# Editing a nanobody against a DUF4467 protein

The target is a DUF4467 domain-containing protein from Bacteroidota, and its sequence here may be one domain of it. The site spans several strands and their neighbouring loops, mixing hydrophobic patches with charged side chains.

Target sequence: MKIRFIFLFLIFFGLLSCNNKSSTEIYELVKQTEKIQIVFNTRLDKYTDITERRDIRKFDDYISEEDTPIYNCGYDGYIIFFGEQGSVRMDFNLSDDCQHVLYIFGDVLQTKKLTPDGLEYLRSLQPK

Starting nanobody: QVQLQESGGGLVQAGGSLRLSCAASAANLSDYFVGWYRQAPGKERAAAAAATRGGDTYAADSVKGRFTISRDNAKNTVYLQMNSLKPEDTAVYYCAAQDYTGYGNRYWGQGTQVTVSS

Modelled complex:
């Protein structure tokens, strides 16, 4: 009964190959990423590199799937997600009323809310 | 690499319109995500409008319905049509092009001043 229900559900949505697996945009971004670099706009000469797979995967928990408006608040820094097919640059704002990221993935502009964990993590890296 | 030059800024009355242009050289803008950013006095530079390579367009909530980005690939130029201008739209407007490869480099123009009087 569960197997047939799941099978009918998958047939009903009818999406092929690349879409047989339900995934979020952030999950797909993180999955293709081999290195992350974080830079704050106040200290462009310094950066945080992240190369451990376990730490890279945490970024799926730092950026929510909740869309935001394109705010008029500017950006405190950026994150570069390096992958084999290219990179994704994600601008972020950490201020109390704007806490979001802006990036392009798959030729689509995305603006997403930062999670509490993502906000805490990025603030812990912010230069003094 | 890509070089961007803005034009079309100036002084305009509230409720008026302006059209900004951004001409590119040394690169083909059809290969880039393009956008208009603005920096109001005392504020950080923030996105106002953007266009993907595939032609999808985006606008900040503060300008949605009033500002329209477009591109003319034959002229290697991107435009910002600005209608129903408000004093809070006063800013330096920057054209940007961002590649999708390598380090995600973003290239900027020199900016053009828009001043909206009340």
């Amino acid at each position: 009964m569960k197997i047939r229900f799941i099978f009918l559900f998958l047939i009903f949505f009818g999406l092929l190959s690349c879409n047989n697996k339900s995934s979020t945009e952030i999950y797909e971004l993180v999955k293709q990423t081999e290195k992350i670099q974080i830079v704050f706009n106040t200290r462009l000469d310094k950066y945080t590199d992240i190369t451990e797979r376990r730490d890279i995967r945490k970024f799926d928990d730092y950026i929510s799937e909740e869309d935001t408006p394109i705010y008029n608040c500017g950006y405190d820094g950026y994150i570069i997600f390096f992958g084999e097919q290219g990179s994704v640059r994600m601008d972020f704002n950490l201020s109390d009323d704007c806490q979001h990221v802006l990036y392009i993935f798959g030729d689509v502009l995305q603006t997403k809310k930062l999670t509490p964990d993502g906000l805490e993590y990025l603030r812990s890296l912010q230069p003094k | 690499q890509v070089q961007l030059q803005e034009s079309g800024g100036g002084l305009v009355q509230a409720g008026g319109s302006l059209r900004l242009s951004c001409a590119a050289s040394a690169a083909n803008l059809s290969d880039y995500f393009v956008g208009w950013y603005r920096q109001a006095p005392g504020k950080e530079r923030a996105a106002a409008a953007a266009a993907t390579r595939g032609g999808d367009t985006y606008a900040a909530d503060s300008v949605k319905g009033r500002f329209t980005i477009s591109r003319d690939n034959a002229k290697n130029t991107v435009y910002l049509q600005m209608n129903s201008l408000k004093p809070e739209d006063t800013a330096v407007y920057y054209c940007a092009a961002q590649d999708y490869t390598g380090y995600g480099n973003r290239y900027w123009g020199q900016g053009t001043q828009v001043t909206v009087s009340s």

Residues are numbered sequentially along each chain, not by an antibody scheme. Every structure and effect described here is computed rather than measured. Each round edits the binder and compares the result with the current lead, the best design so far.

## Round 1: glutamate in place of Tyr100, alanine in place of Arg106

Could these two CDR3 edits weaken the modelled interaction? Yes, they likely do, and no reliable pose emerges. Tyr100 rests on the target's Ile104 and hydrogen-bonds to its Asp107, while Arg106 forms a salt bridge with its Asp91. Glutamate may repel Asp107 and alanine cannot form the bridge, so either could be responsible.

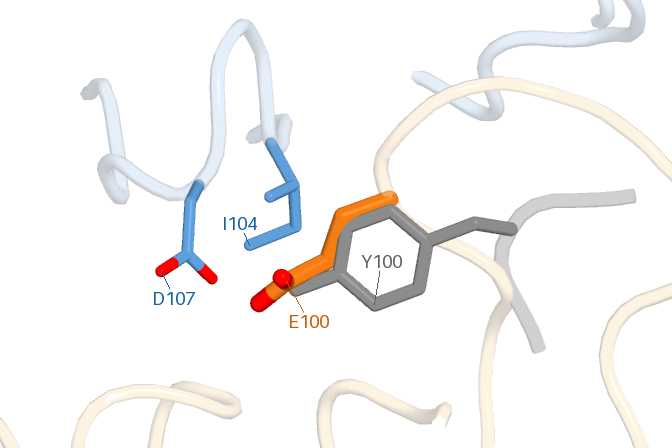
Glutamate in place of Tyr100 near the target's Ile104 and Asp107, with the old side chain gray, the new one orange and target residues blue. Throughout, dashed lines are the polar contacts of just the one model drawn; the text goes by what most predictions agree on, which may be fewer bonds.

## Round 2: asparagine in place of Arg53, methionine in place of Tyr58

Might this CDR2 variant be expected to bind more poorly? Yes, poorer binding is expected, and its placement is uncertain. Arg53 bonds to the target's Asp107 through its backbone, which asparagine could also do. Tyr58 lies against the target's Leu109 and hydrogen-bonds to its backbone. Methionine has no hydroxyl for that bond, making it a suspect, though the edits are not separated.

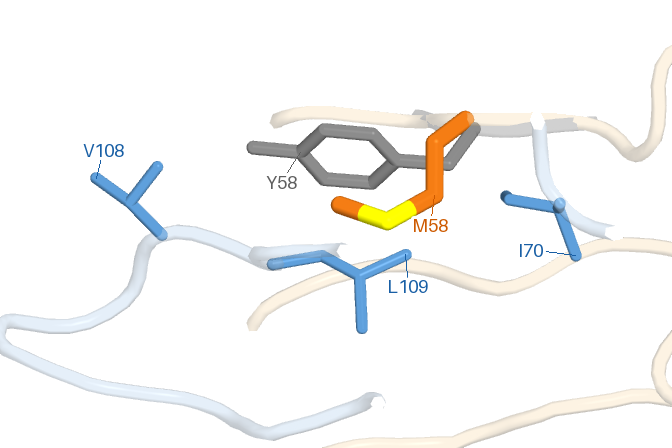
Methionine in place of Tyr58, laid onto the earlier pose beside the target's Ile70, Val108 and Leu109.

## Round 3: asparagine in place of Ala59, leucine in place of Tyr103

Is this pair likely to make the binder stickier? No, predicted binding is about the same, so the lead stays. Position 59 in CDR2 only grazes the target's Ile70 either way. In CDR3, leucine keeps the tyrosine's contact with the target's Phe82 and adds a backbone hydrogen bond to its Ser87, while the binder's Tyr58 settles against Ile70. Phe82 seems to accept a hydrophobic partner without a ring.

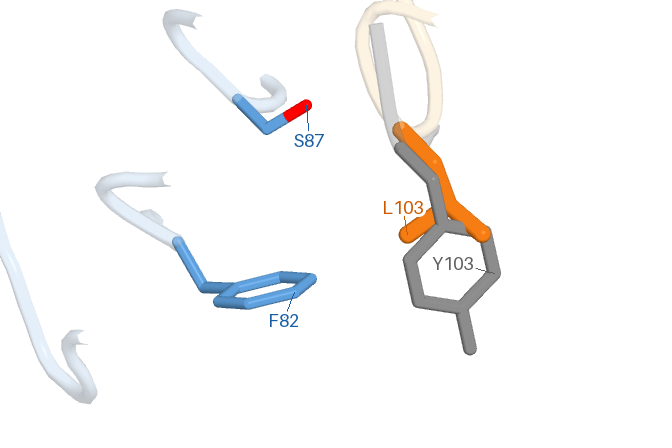
Leucine in place of Tyr103, with the target's Phe82 and Ser87.

## Round 4: leucine in place of Tyr58

Does this variant bind less well than the current lead in the prediction? Yes, less well, with no dependable pose. This time the loss belongs to position 58 alone. Leucine could offer the target's Leu109 a greasy surface, but it lacks tyrosine's flat ring and cannot reproduce its hydrogen bond.

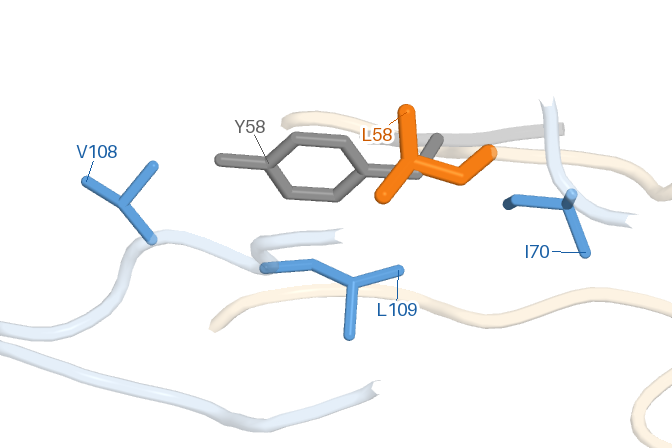
Leucine in place of Tyr58, near the target's Ile70, Val108 and Leu109.

## Round 5: tryptophan in place of Arg106

Could tryptophan here weaken the predicted interaction? Yes, it likely does, and the binder's position becomes unclear. Arg106 sits close to the target's Arg89, a like charge, while pairing with its Asp91. Tryptophan removes both the repulsion and the salt bridge. The result suggests that the bridge outweighs the repulsion, although the ring's bulk may also cost something.

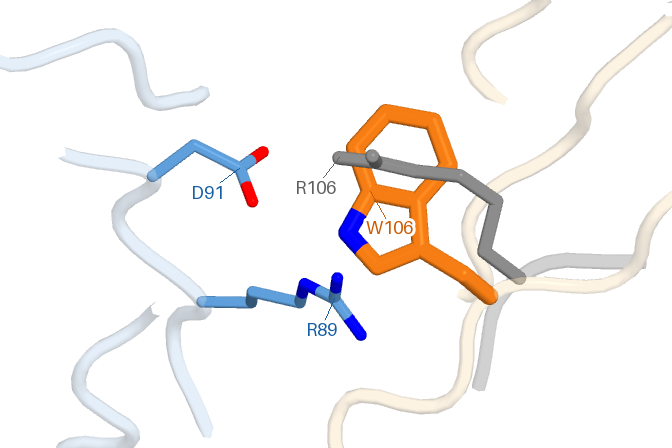
Tryptophan in place of Arg106, with the target's Arg89 and Asp91.

## Round 6: tryptophan in place of Tyr58

Might this variant be expected to bind more poorly? Yes, weaker binding is expected, without a trustworthy pose. Tryptophan is aromatic and can donate a hydrogen bond, but it is wider and holds its donor in a different place. Tyrosine's fit against the target's Leu109 probably depends on exact geometry.

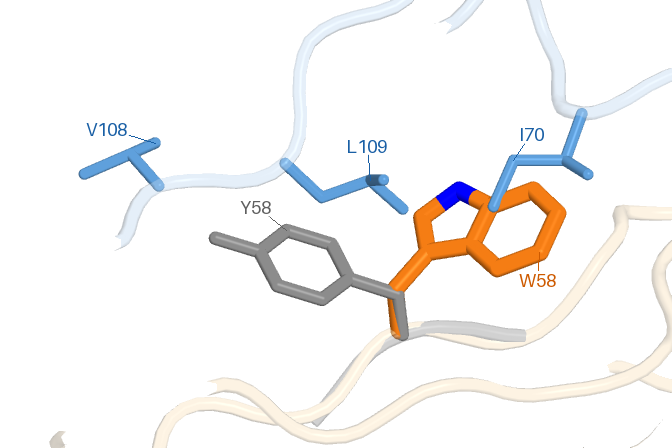
Tryptophan in place of Tyr58, laid onto the earlier pose beside the target's Ile70, Val108 and Leu109.

## Round 7: glutamate in place of Thr52, tyrosine in place of Thr101

Are these edits likely to make the binder stickier? No, likely less sticky, and the complex is poorly defined. Thr52 in CDR2 touches and hydrogen-bonds to the target's Asp107, whereas Thr101 in CDR3 only brushes its Ser87. Swapping a small hydrogen-bond donor for an acid beside Asp107 is a plausible cause, but the tyrosine may contribute.

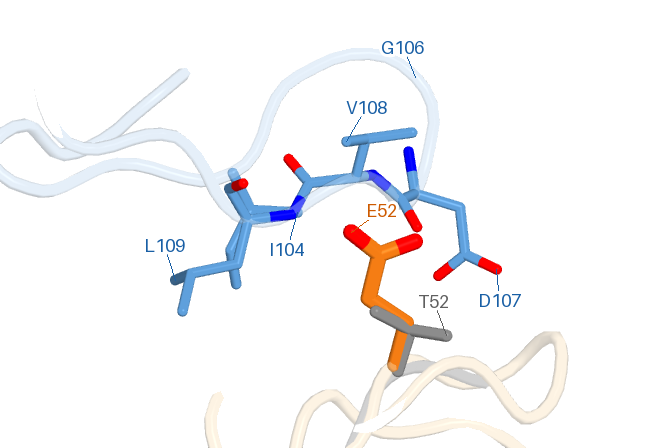
Glutamate in place of Thr52, laid onto the earlier pose near the target's Ile104 and Gly106 through Leu109.

## Round 8: proline in place of Tyr58

Is this variant predicted to bind less well than the current lead? Yes, less well, and no convincing pose appears. Proline gives up the ring and hydroxyl that meet the target's Leu109, and may distort the binder's backbone too. Like methionine, leucine and tryptophan, it cannot put a hydroxyl where tyrosine does.

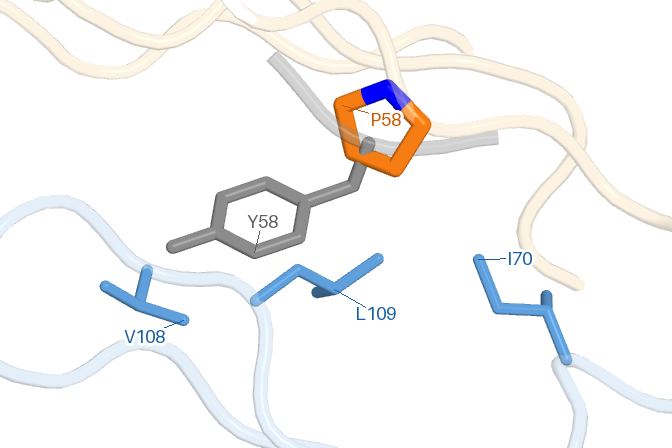
Proline in place of Tyr58, near the target's Ile70, Val108 and Leu109.

## Round 9: lysine in place of Asp56, asparagine in place of Thr101

Could this pair weaken the modelled interaction? Unlikely; it should strengthen it, and both edits enter the current lead. Asp56 in CDR2 makes no lasting contact, but the longer lysine reaches the target's Val108. It also turns a negative charge positive near the target's Asp107. Position 101 skims the target's Ser87 before and after, so lysine is the likelier contributor, though it is not tested alone.

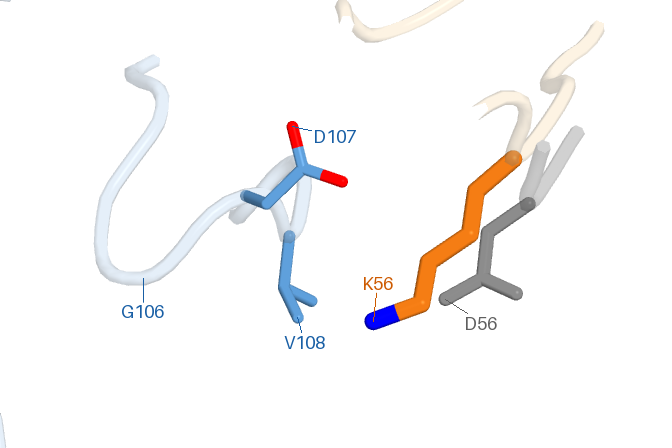
Lysine in place of Asp56, with the target's Gly106, Asp107 and Val108.

## Round 10: aspartate in place of Gly54, glycine in place of Lys56

Might this CDR2 variant be expected to bind more poorly? Yes, far poorer binding is expected, with no settled pose. Gly54 makes a backbone hydrogen bond to the target's Asp107, and aspartate would bring a like charge to that spot. Removing Lys56 takes away a nearby positive charge and the contact with the target's Val108. The two changes may compound each other.

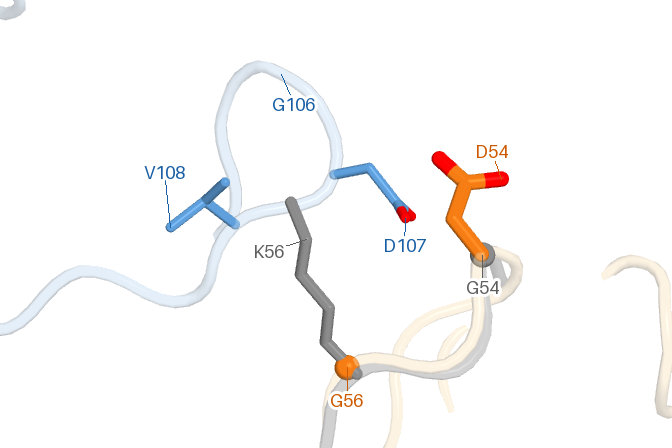
Aspartate in place of Gly54 and glycine in place of Lys56, laid onto the earlier pose by the target's Gly106, Asp107 and Val108.

## Round 11: aspartate in place of Gly54, tryptophan in place of Tyr100

Is this combination likely to make the binder stickier? No, likely less sticky. In the current lead Tyr100 touches the target only lightly. Tryptophan presses on the target's Gly106 and Asp107 and bonds backbone to backbone with the latter, while the binder's Gln98 gains contact with Ile104.

However, Asp54 sits near Asp107 without the glycine's hydrogen bond. The binder also loses Thr52's bond to Asp107, Lys56's contact with Val108 and Tyr103's with Phe82. Charge repulsion would fit both Asp54 variants, but neither isolates it.

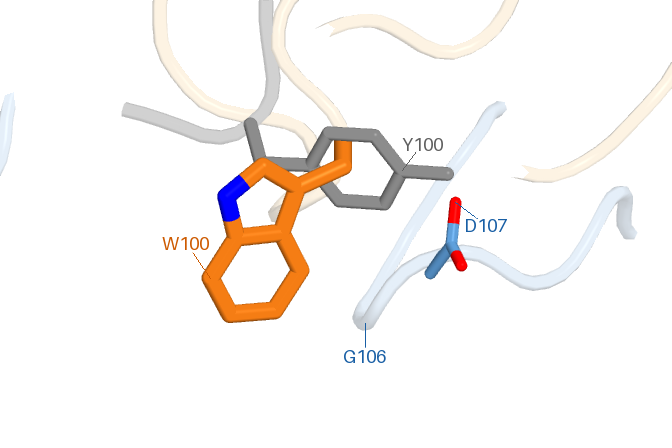
Tryptophan in place of Tyr100 by the target's Gly106 and Asp107, with the old binder laid onto the new pose.

## Round 12: alanine in place of Gly104

Does this variant bind less well than the current lead in the prediction? No, it binds far better and becomes the lead. This CDR3 position trades a backbone hydrogen bond to the target's Ser87 for packing against its Arg89. The binder's Tyr100 now bonds backbone to backbone with Ser87, and its Tyr103 reaches the target's Ile80. Alanine is less flexible than glycine, so one methyl group may both fill a gap and steady the loop.

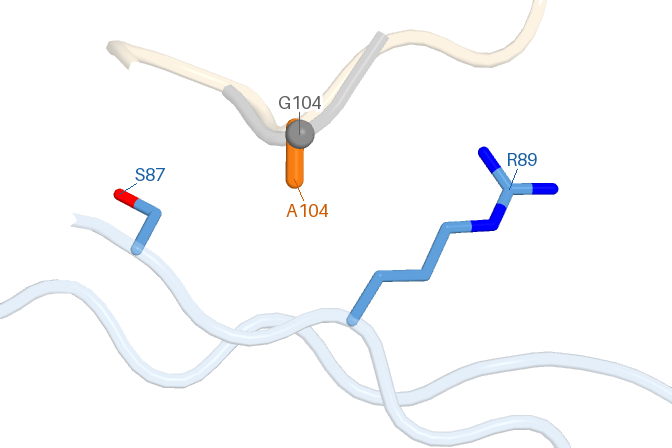
Alanine in place of Gly104, with the target's Ser87 and Arg89.

## Round 13: aspartate in place of Gln98, glutamate in place of Arg106

Could these CDR3 edits weaken the predicted interaction? Yes, likely by a wide margin, and no firm pose remains. Both original residues lean on the target's Arg89, so acids might seem attractive. Yet Arg106 also pairs with the target's Asp91, which glutamate would repel, and the shorter aspartate may lose the glutamine's packing. Their shares of the loss are unknown.

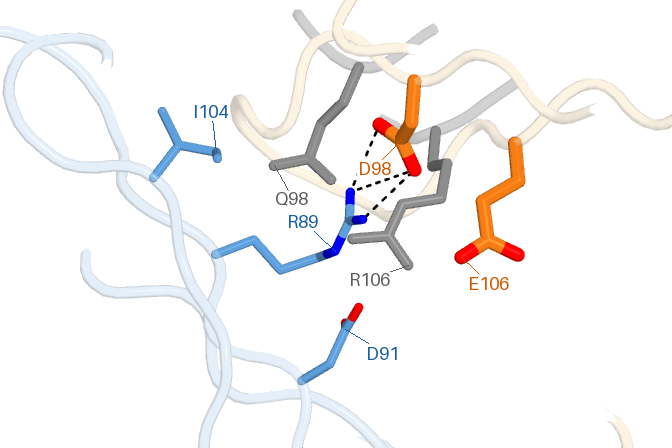
Aspartate in place of Gln98 and glutamate in place of Arg106, with the target's Arg89, Asp91 and Ile104.

## Round 14: tyrosine in place of Phe33

Might this CDR1 variant be expected to bind more poorly? No, it should bind better, and it takes over as the lead. Phenylalanine contacts the target's Ile104 and Leu109. Tyrosine keeps only Ile104, which the binder's Thr52 now meets as well. The added hydroxyl shows no hydrogen bond to the target, so the contacts do not readily explain the gain.

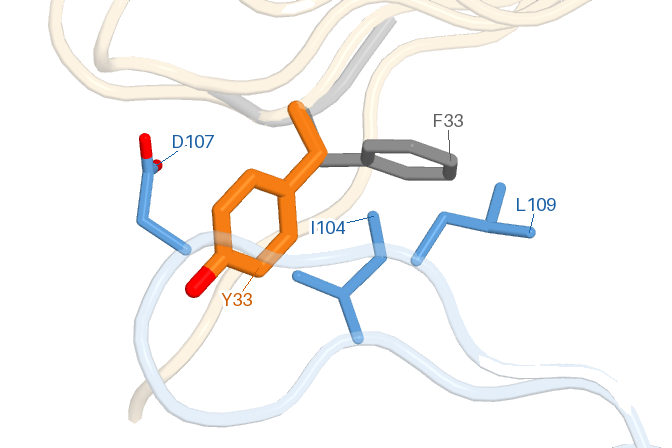
Tyrosine in place of Phe33, with the target's Ile104, Asp107 and Leu109.

## Round 15: leucine in place of Tyr100, proline in place of Ala104

Are these edits likely to make the binder stickier? No, likely much less sticky. Proline extends the packing from the target's Arg89 to its Ile80 and Ser87, and the binder's Tyr103 gains a hydrogen bond to Gln37. But Leu100 has no stable contact, the binder's positions 100 and 102 both lose their backbone bonds to Ser87, and its Thr52 leaves Ile104. Either edit could be reshaping CDR3, and extra packing apparently cannot compensate.

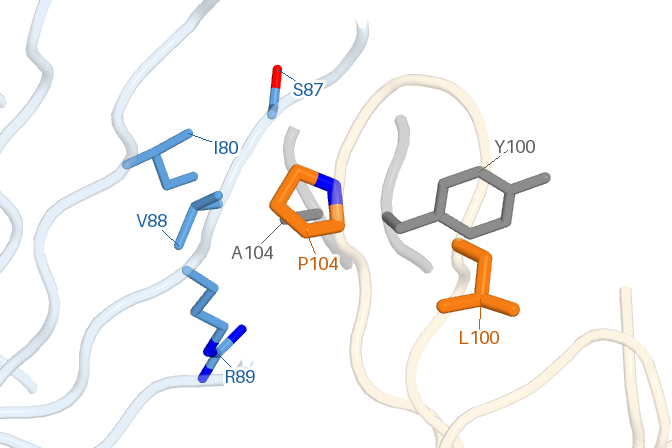
Leucine in place of Tyr100 and proline in place of Ala104, with the target's Ile80, Ser87, Val88 and Arg89.

## Round 16: tyrosine in place of Gly55, glycine in place of Asn101

Is this variant predicted to bind less well than the current lead? Yes, less well. Gly55 in CDR2 grazes the target's Asp107, while tyrosine finds no consistent partner. Asn101 brushes the target's Gly86 and Ser87, and glycine only the latter. Such faint contacts explain little; moving glycines in and out may instead alter the loops' shapes.

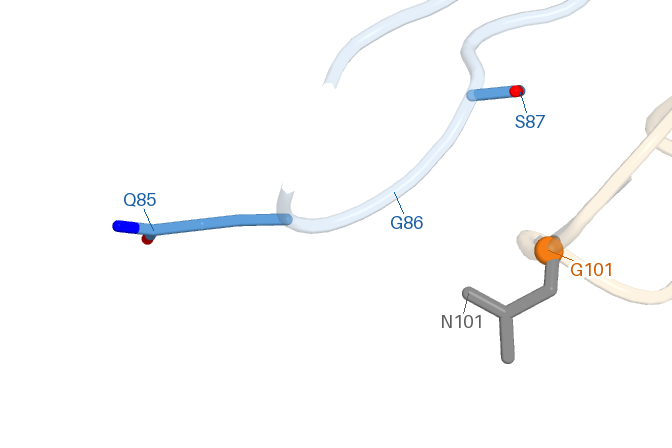
Glycine in place of Asn101, with the target's Gln85, Gly86 and Ser87.

## Round 17: glutamine in place of Arg106

Could glutamine here weaken the modelled interaction? Yes, it likely does. It keeps the packing on the target's Arg89 and replaces charge repulsion with a hydrogen bond, but gives up the salt bridge to Asp91. Every replacement tried at position 106 removes the positive charge and comes in a poorer variant, which points to that bridge as important.

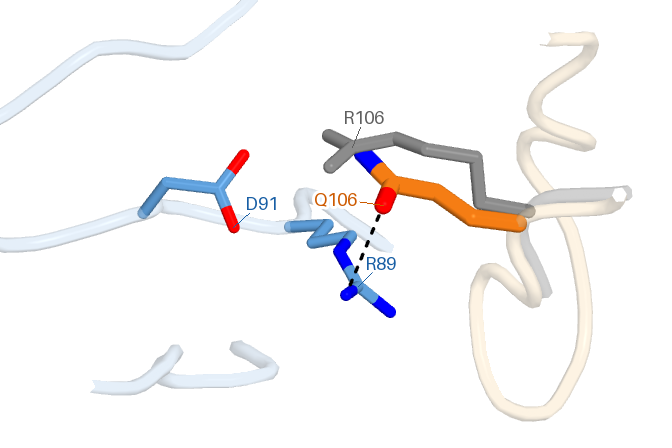
Glutamine in place of Arg106, with the target's Arg89 and Asp91.

## What this target wants from a binder

The best design is the lead from round 14, predicted to bind far better than the start, with a confidently modelled interface. It carries tyrosine in place of Phe33, lysine in place of Asp56, asparagine in place of Thr101 and alanine in place of Gly104.

Final nanobody: QVQLQESGGGLVQAGGSLRLSCAASAANLSDYYVGWYRQAPGKERAAAAAATRGGKTYAADSVKGRFTISRDNAKNTVYLQMNSLKPEDTAVYYCAAQDYNGYANRYWGQGTQVTVSS

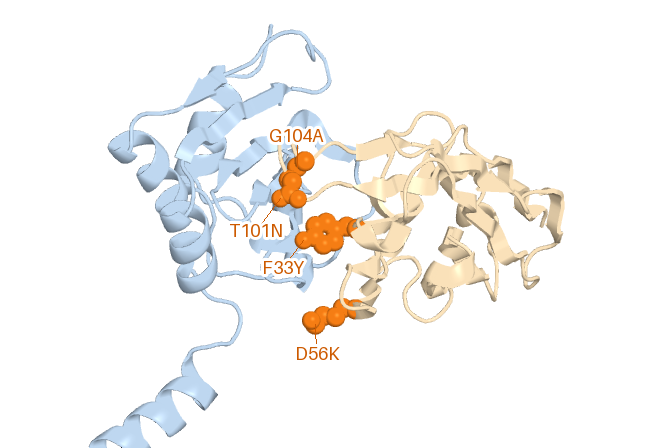
The final complex, with the target pale blue, the binder pale orange and side chains that differ from the start as orange spheres.

The predictions favor a CDR2 that surrounds the target's Asp107 with hydrogen bonds, from Thr52 and the backbones of Arg53 and Gly54. In the final design Lys56 adds a salt bridge there and packs on Val108. They also favor tyrosine at binder position 58 against the target's Leu109, and at position 33 against its Ile104.

In CDR3, the predictions favor backbone bonds from positions 100 and 102 to the target's Ser87, a hydrophobic residue at 103 against Phe82, a small alanine at 104 against Arg89, and arginine at 106 paired with Asp91. The binder's framework residues Ala46, Ala60 and Asp61 meet the target's loop from Pro69 to Cys73, though no round tests them.

The changes to avoid, on these predictions, are replacing Tyr58 or Arg106 and, with less certainty because they come from paired edits, placing acids near the target's Asp107 or disturbing the CDR3 backbone along its Ser87.